Sequence changes in a minibinder against a phospholipase D-like protein

The site on this phospholipase D-like domain-containing protein from Burkholderiaceae posed a mixed chemical problem. Its helices, strands and loops presented nonpolar side chains among charged and hydrogen-bonding groups, so a partner had to cover the former without leaving the latter buried and unpaired.

Target sequence: MDLVLYGVASARRSIHVLAYVVTYRPLIEALAAKARAGVDVAIAVDYSESVANDRSGYIRRGLDYLSTAGAAVCVVDRFRLMHDKAMVLDGRSVQTGSINYTAAGAQSNSENVVIGWNDLAMAEAFEQHFRSRLAQCRPLDQVR

Starting binder, 91 residues: MSELTKQMLAILDDLLDEFRRELSSLKSSGASSEEIEGTELNIEFAEKLKERVEKNGKPKLTINIPKGNGSPLPSYKDGKTTYSSADFDDQ

Structure prediction before any mutation:
């Protein structure tokens, strides 16, 4: 998870996140800090895991915190499950891996993370994918 | 081939195995082409990164290698070897 936080810290203009779920507090705080600083932070999460299965509201409270900080948060509910776990940083770098953005993911020895820096072709491919997910997304404040 | 290069290739191979297993699982469950798009991109990306490491070029990547013995995690950034996000302490 330290590499994910490093990627977020490096971003100066935009952070576009596709996430199955986001509950790892250091990451939430880092994203919120970027949004407060005026960075274009946009986050799309899976409906089934982040909304329907969030019985305690723990996941929702983290997402609301990000939204209040100025991040654009939305929920993808078109698919039975959206397992994406990727970020596009400044429109030019991509973070991906097998790690969920959770405390459990941060502790996993079998989870790997990679950042490809300044690969404009791959960053654009992931941005197009991000935009296609956004077209299927509901803003968080319209989700109950 | 350097030991660091071997470690990075091993990590990329592990990622590819995980992504390919995910793709197979999604297809077996009847997932649509839209549903598998992200996993297909991950595979393409990891294959591209692996190819860069193999050609012994200057890969523009950073990989989090699992900690073995307390040593800093090795990585590559902008064609240079860097030590991992273990140096990234945000507190």
């Amino acid at each position: 998870m330290d590499l994910v936080l490093y990627g977020v810290a490096s971003a100066r203009r935009s952070i576009h996140v596709l996430a199955y779920v986001v509950t790892y507090r250091p990451l939430i705080e880092a994203l919120a800090a970027k949004a407060r600083a005026g960075v274009d932070v946009a986050i799309a999460v899976d409906y089934s895991e982040s909304v329907a299965n969030d019985r305690s509201g723990y996941i929702r409270r983290g997402l609301d915190y990000l939204s209040t900080a100025g991040a654009a948060v939305c929920v993808v509910d078109r698919f039975r499950l959206m397992h994406d776990k990727a970020m596009v940083l400044d429109g030019r770098s991509v973070q991906t891996g097998s790690i969920n953005y959770t405390a459990a993911g941060a502790q996993s020895n079998s989870e790997n993370v990679v950042i490809g820096w300044n690969d404009l072709a791959m960053a654009e491919a992931f941005e197009q994918h991000f935009r296609s997910r956004l077209a299927q997304c509901r803003p968080l404040d319209q989700v109950r | 081939m350097s030991e660091l290069t071997k470690q990075m290739l091993a990590i990329l191979d592990d990622l590819l195995d995980e992504f390919r297993r995910e793709l197979s699982s999604l297809k077996s469950s009847g997932a649509s082409s839209e549903e598998i798009e992200g996993t297909e991109l991950n595979i393409e990306f990891a294959e591209k990164l692996k190819e860069r490491v193999e050609k012994n070029g200057k890969p523009k990547l950073t990989i989090n290698i699992p900690k073995g013995n307390g040593s800093p995690l090795p990585s590559y950034k902008d064609g240079k070897t860097t030590y991992s996000s273990a140096d990234f302490d945000d507190q």

All structures were computed, and the binding changes came from a prediction of each variant's interface, not from measurement. Each step mutated the template, meaning the best design up to that point, which was replaced only where stated.

Step 1, I to M at position 65 and P to A at position 72, left predicted binding about the same. Neither binder position made lasting contact with the target before or after, which probably explained the indifference.

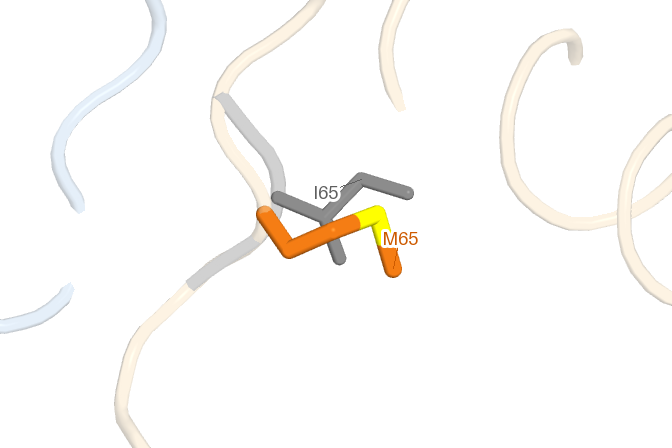
I to M at position 65, old side chain gray and new orange, with no target residue (otherwise blue) near enough to draw. In every panel, a dashed line is a polar contact in that particular model; the description keeps to bonds found in a majority of the models.

In step 2, E to W at position 35 and L to I at position 61 were predicted to weaken binding. On the binder's second helix, tryptophan kept the contact with target F79 and reached R80, but neighboring binder E34 lost its salt bridge to target R78, perhaps outweighing that gain. Loop position 61 only grazed the target with either side chain.

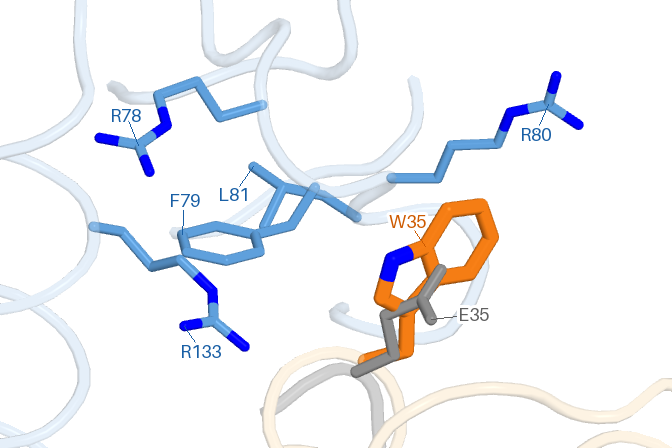
E to W at position 35, beside target R78, F79 and R80.

Step 3 combined F to Y at position 19, E to I at position 37 and K to L at position 60, and the variant was predicted to bind far worse. The original residues had, respectively, rested on target G97, hydrogen-bonded to target H129 and paired with the backbone of target W117. The variant could not be placed reliably, leaving the cause unresolved.

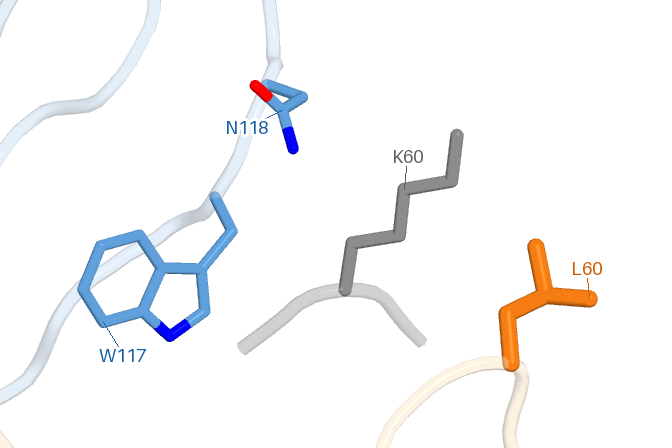
K to L at position 60, overlaid on the earlier pose, near target W117 and N118.

Step 4, R to N at position 52 and K to T at position 60, made little difference to predicted binding. Position 52 gave up its salt bridge to target D119, while position 60 retained its backbone pairing with target W117 and traded packing for a side-chain hydrogen bond. The bridge therefore appeared dispensable.

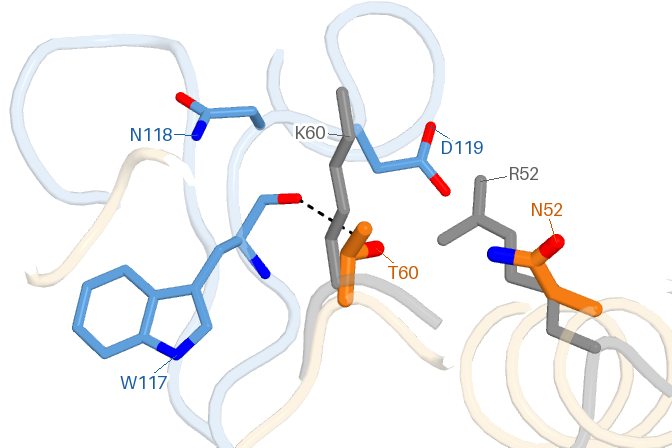
K to T at position 60 and R to N at position 52, with target W117, N118 and D119.

Step 5 introduced I to V at position 11, L to V at position 41 and F to Y at position 45, giving a design predicted to bind more weakly. Binder V11 still touched target N112, but the shortened residue 41 no longer reached target A125. Binder Y45 hydrogen-bonded to the backbone of target V94 and G116, which may not have repaid the cost of burying a hydroxyl. Binder K48 also lost its salt bridge to target D119.

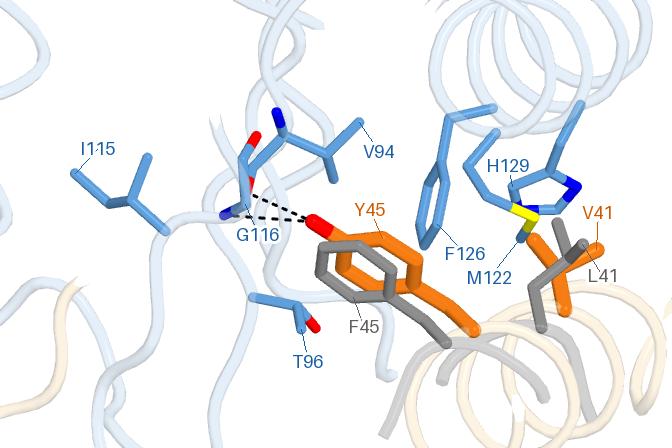
F to Y at position 45 and L to V at position 41, among target V94, G116, M122, F126 and H129.

In step 6, I to L at position 63, I to M at position 65 and P to A at position 74 were predicted to strengthen binding. Leucine lay against target V114 as isoleucine had, and the other positions formed no stable contacts, so the contacts did not explain the gain. This variant became the template.

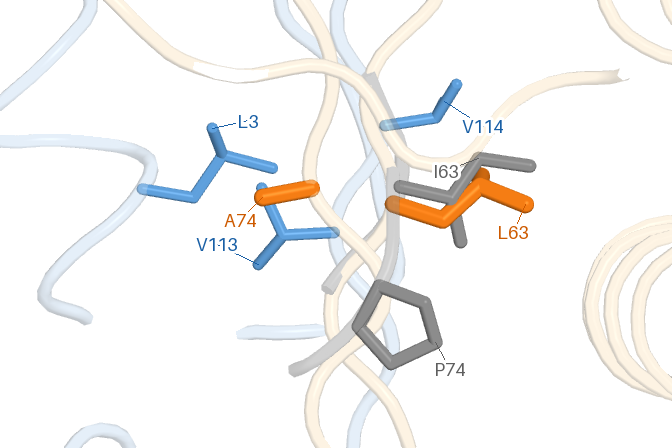
I to L at position 63 and P to A at position 74, with target L3, V113 and V114.

Step 7, L to M at position 41 and T to V at position 62, was predicted to weaken binding greatly. Methionine preserved the packing against target A125, F126 and H129, although nearby binder E37 lost its polar links to target H129 and R133. Threonine had touched target L3, paired with the I115 backbone and hydrogen-bonded to W117. Valine, similar in shape but lacking the hydroxyl, kept none of this, a plausible contributor to the loss.

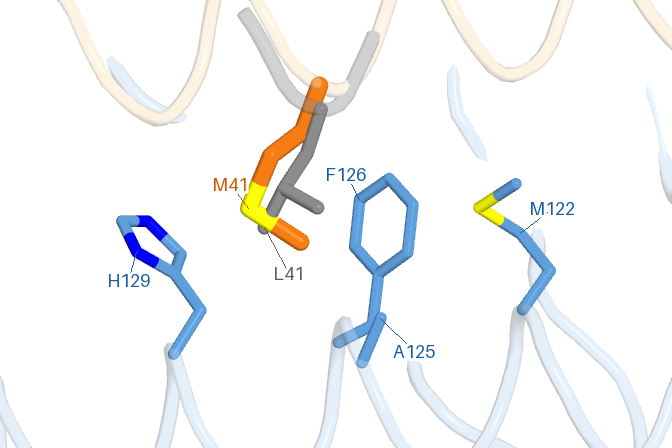
L to M at position 41, facing target A125, F126 and H129.

With K to P at position 67 and S to L at position 71, the step 8 variant was predicted to bind more tightly. Lysine had merely brushed target N109, whereas proline settled against target Y6, and position 71 remained unengaged. Binder N64 gained hydrogen bonds to target N112 and V113, suggesting a better-seated loop. Both mutations entered the template.

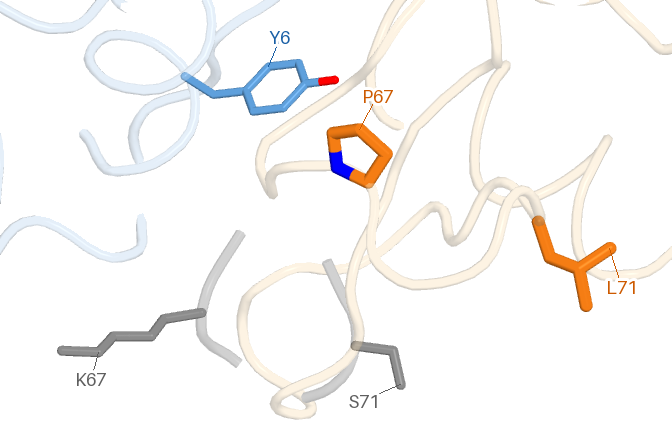
K to P at position 67 and S to L at position 71, near target Y6, with the old binder overlaid on the new pose.

Step 9 made F to L at position 45 and N to T at position 64, and the result was predicted to bind worse. The pose shifted, and the smaller leucine lost phenylalanine's contacts with target T96 and G116. Threonine kept the backbone pairing with target V113 but not asparagine's side-chain hydrogen bonds. Shorter reach at either position could have been responsible.

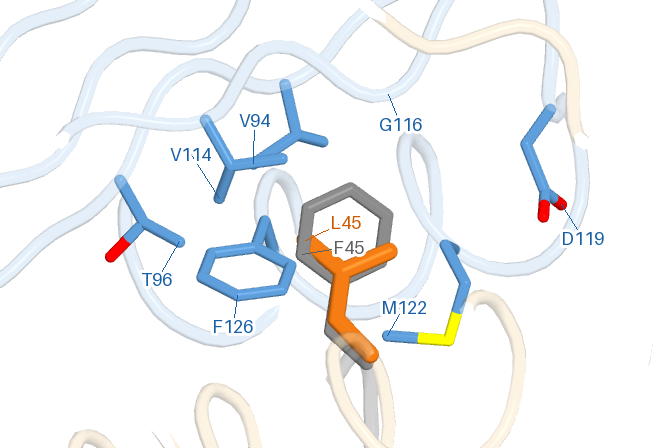
F to L at position 45, among target V94, T96, G116, M122 and F126.

For step 10, T to I at position 62 and L to M at position 63, weaker binding was predicted. Isoleucine held the backbone pairing with target I115 but could offer target W117 only packing in place of a hydrogen bond. Methionine lost leucine's contact with target V114, so both mutations may have loosened this loop.

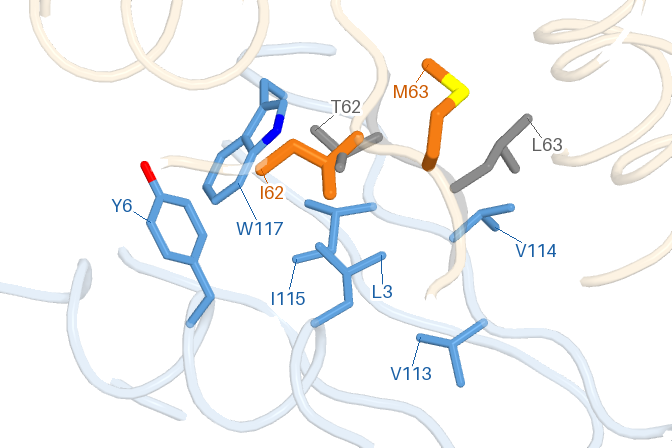
T to I at position 62 and L to M at position 63, with target L3, V114, I115 and W117.

Step 11, T to L at position 62 and D to L at position 90, yielded a variant predicted to bind worse. The binder moved, position 62 disengaged, and position 90 lost its salt bridge to target R92. Every nonpolar replacement of binder T62 had thus accompanied a decline, consistent with a role for its hydroxyl in this template, though none was tested alone.

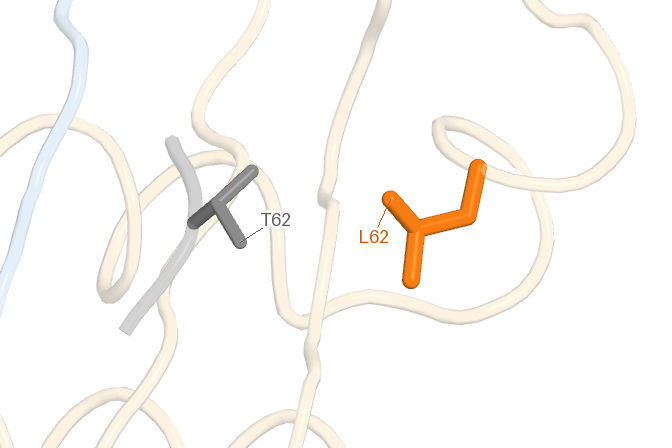
T to L at position 62, with the old binder overlaid on the new pose and no target residue near enough to draw.

In step 12, L to Y at position 15 and N to Q at position 42 were predicted to weaken binding. On the first helix, tyrosine kept leucine's contacts with target N112 and V114 but lost G97. Glutamine still bonded to target T96 and added the G97 backbone. Binder I11 and E37 lost interactions, suggesting that the larger side chains disturbed the seating of the helices.

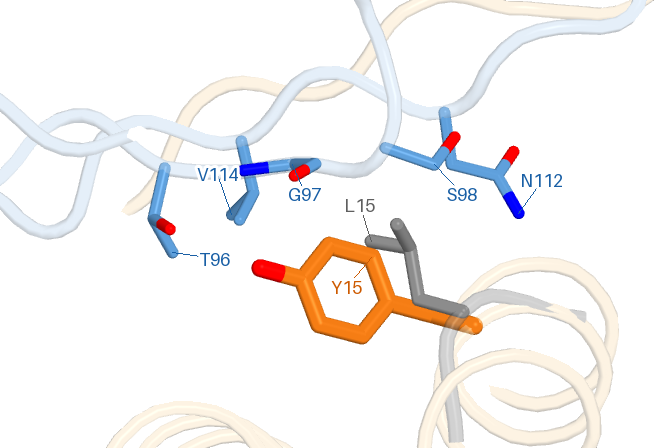
L to Y at position 15, near target G97, N112 and V114.

Step 13 paired E to K at position 54 with P to A at position 72, and the design was predicted to bind better. Position 54 stayed off the interface, but the pose changed. Previously unengaged, position 72 now touched target L3 and took over the backbone pairing with target I115 from binder T62, while binder M65 replaced K60 against target W117. Alanine has the backbone NH that proline lacks, which may have favored strand pairing. The same mutation had brought no gain in step 1, so any benefit apparently depended on the accompanying sequence. Both mutations were carried into the template.

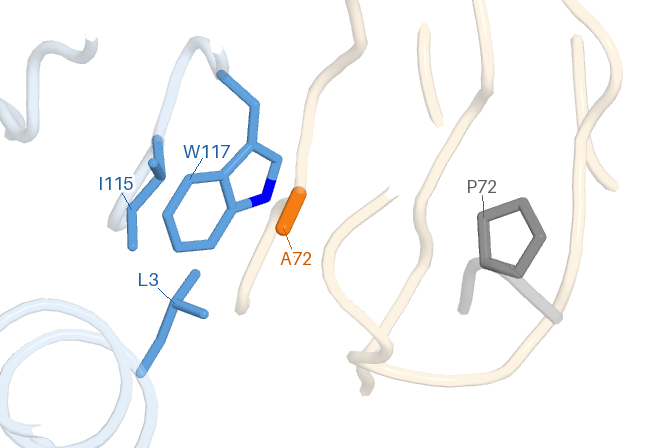
P to A at position 72, beside target L3, I115 and W117, with the old binder overlaid on the new pose.

After step 14, L to I at position 71 and A to L at position 72, predicted binding was essentially unchanged. Isoleucine sat more firmly on target V114, and leucine extended to target Y6 and W117 while keeping the I115 pairing. The backbone seemed to matter more here than side-chain bulk.

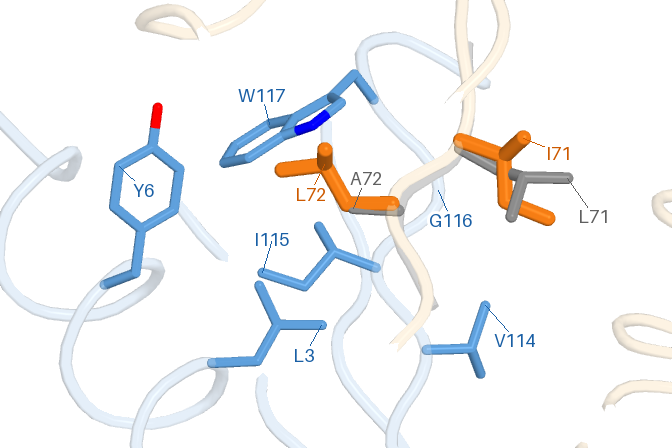
A to L at position 72 and L to I at position 71, with target L3, Y6, V114, I115 and W117.

Step 15 brought N to D at position 42, L to Y at position 49 and L to H at position 71, together predicted to weaken binding sharply. Aspartate kept the hydrogen bond to target T96 but lost the packing, and its charge may have been costly so near target F126. Tyrosine gained contacts with target G116 and D119, and position 71 remained marginal. Binder N69 and Y76 lost hydrogen bonds to the target backbone, suggesting frayed strand pairing.

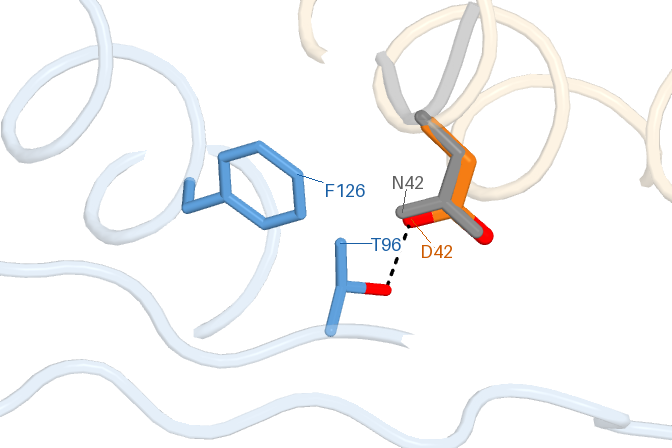
N to D at position 42, beside target T96 and F126.

The step 16 variant, with E to D at position 35, R to A at position 52 and L to M at position 71, was predicted to bind about as well as the template. Position 35 exchanged contact with target F79 for a hydrogen bond to the R80 backbone, and methionine only skimmed the target, as leucine had. Losing the salt bridge from position 52 to target D119 again appeared tolerable.

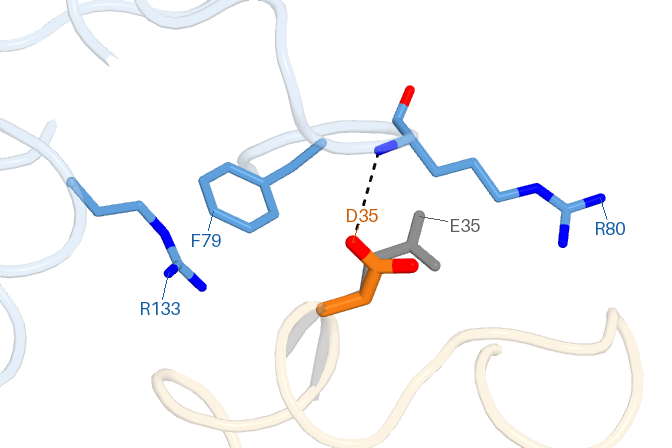
E to D at position 35, near target F79, R80 and R133.

Step 17, L to A at position 41 and Y to N at position 76, gave a design predicted to bind more weakly. Alanine touched target F126 but fell short of A125 and H129, probably leaving that helix poorly covered. Position 76 kept its backbone pairing with target E111 and lost that with S110.

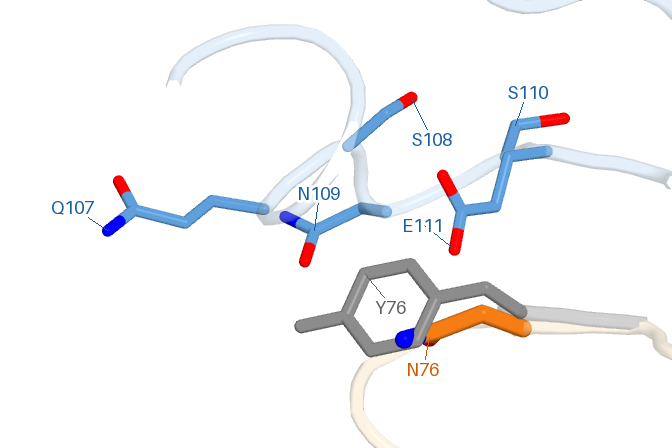
Y to N at position 76, alongside target N109, S110 and E111.

In step 18, F to R at position 19 and R to I at position 52 were predicted to weaken binding severely. Where phenylalanine had rested on target G97, arginine bonded to that residue's backbone but brought a positive charge close to target K85. Position 52 lost its salt bridge, as tolerated before, making repulsion and lost aromatic packing at position 19 the likelier causes.

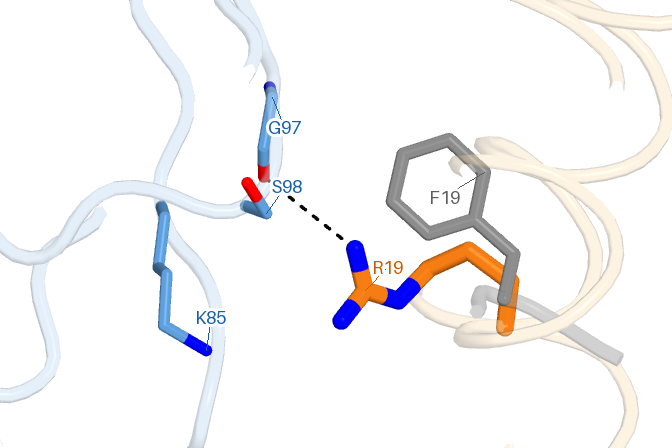
F to R at position 19, with target K85, G97 and S98.

Step 19 combined E to Y at position 35, L to F at position 41 and Y to R at position 83, and the variant was predicted to bind much worse. Position 35 moved from target F79 to R80, and binder E34 lost its bridge to target R78. Phenylalanine lacked leucine's contact with target H129, and position 83 lost its hydrogen bond to target D2. These effects could not be separated.

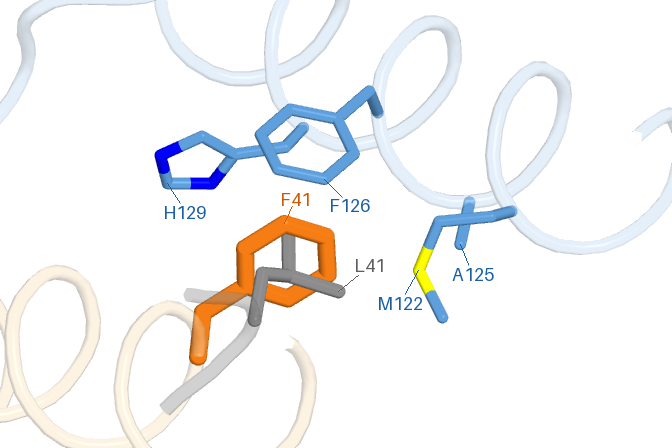
L to F at position 41, facing target M122, A125, F126 and H129.

The best design was the template from step 13, predicted to bind far better than the starting binder. It carried K54, L63, M65, P67, L71, A72 and A74.

Final sequence: MSELTKQMLAILDDLLDEFRRELSSLKSSGASSEEIEGTELNIEFAEKLKERVKKNGKPKLTLNMPPGNGLALASYKDGKTTYSSADFDDQ

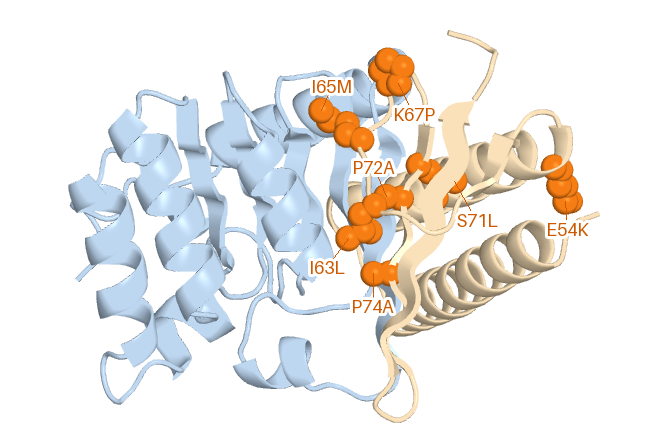
The whole final complex, target pale blue and binder pale orange, with side chains that differ from the start as orange spheres.

Overall, the predictions favored closely fitted helices beside a strand paired with the target backbone, although mutations always came in groups and individual preferences remained inferences. On the first helix, they favored leucine at position 15 and phenylalanine at 19 over target G97. On the second, they favored leucine at 41 against target A125, F126 and H129, neutral asparagine at 42 bonded to target T96, and phenylalanine at 45 among target V94, M122 and F126. Binder E34, E37 and K48 supplied charges complementary to target R78, R133 and D119, whereas binder R52 seemed optional.

Binder positions 70 to 78 followed the target backbone from W117 to N109, with alanine in place of proline at 72 and 74, and leucine also tolerated at 72. The predictions disfavored variants with positive charge at position 19, negative charge at 42, aromatic residues at 15 or 35, or any tested replacement of binder L41 or F45, even when they formed new hydrogen bonds.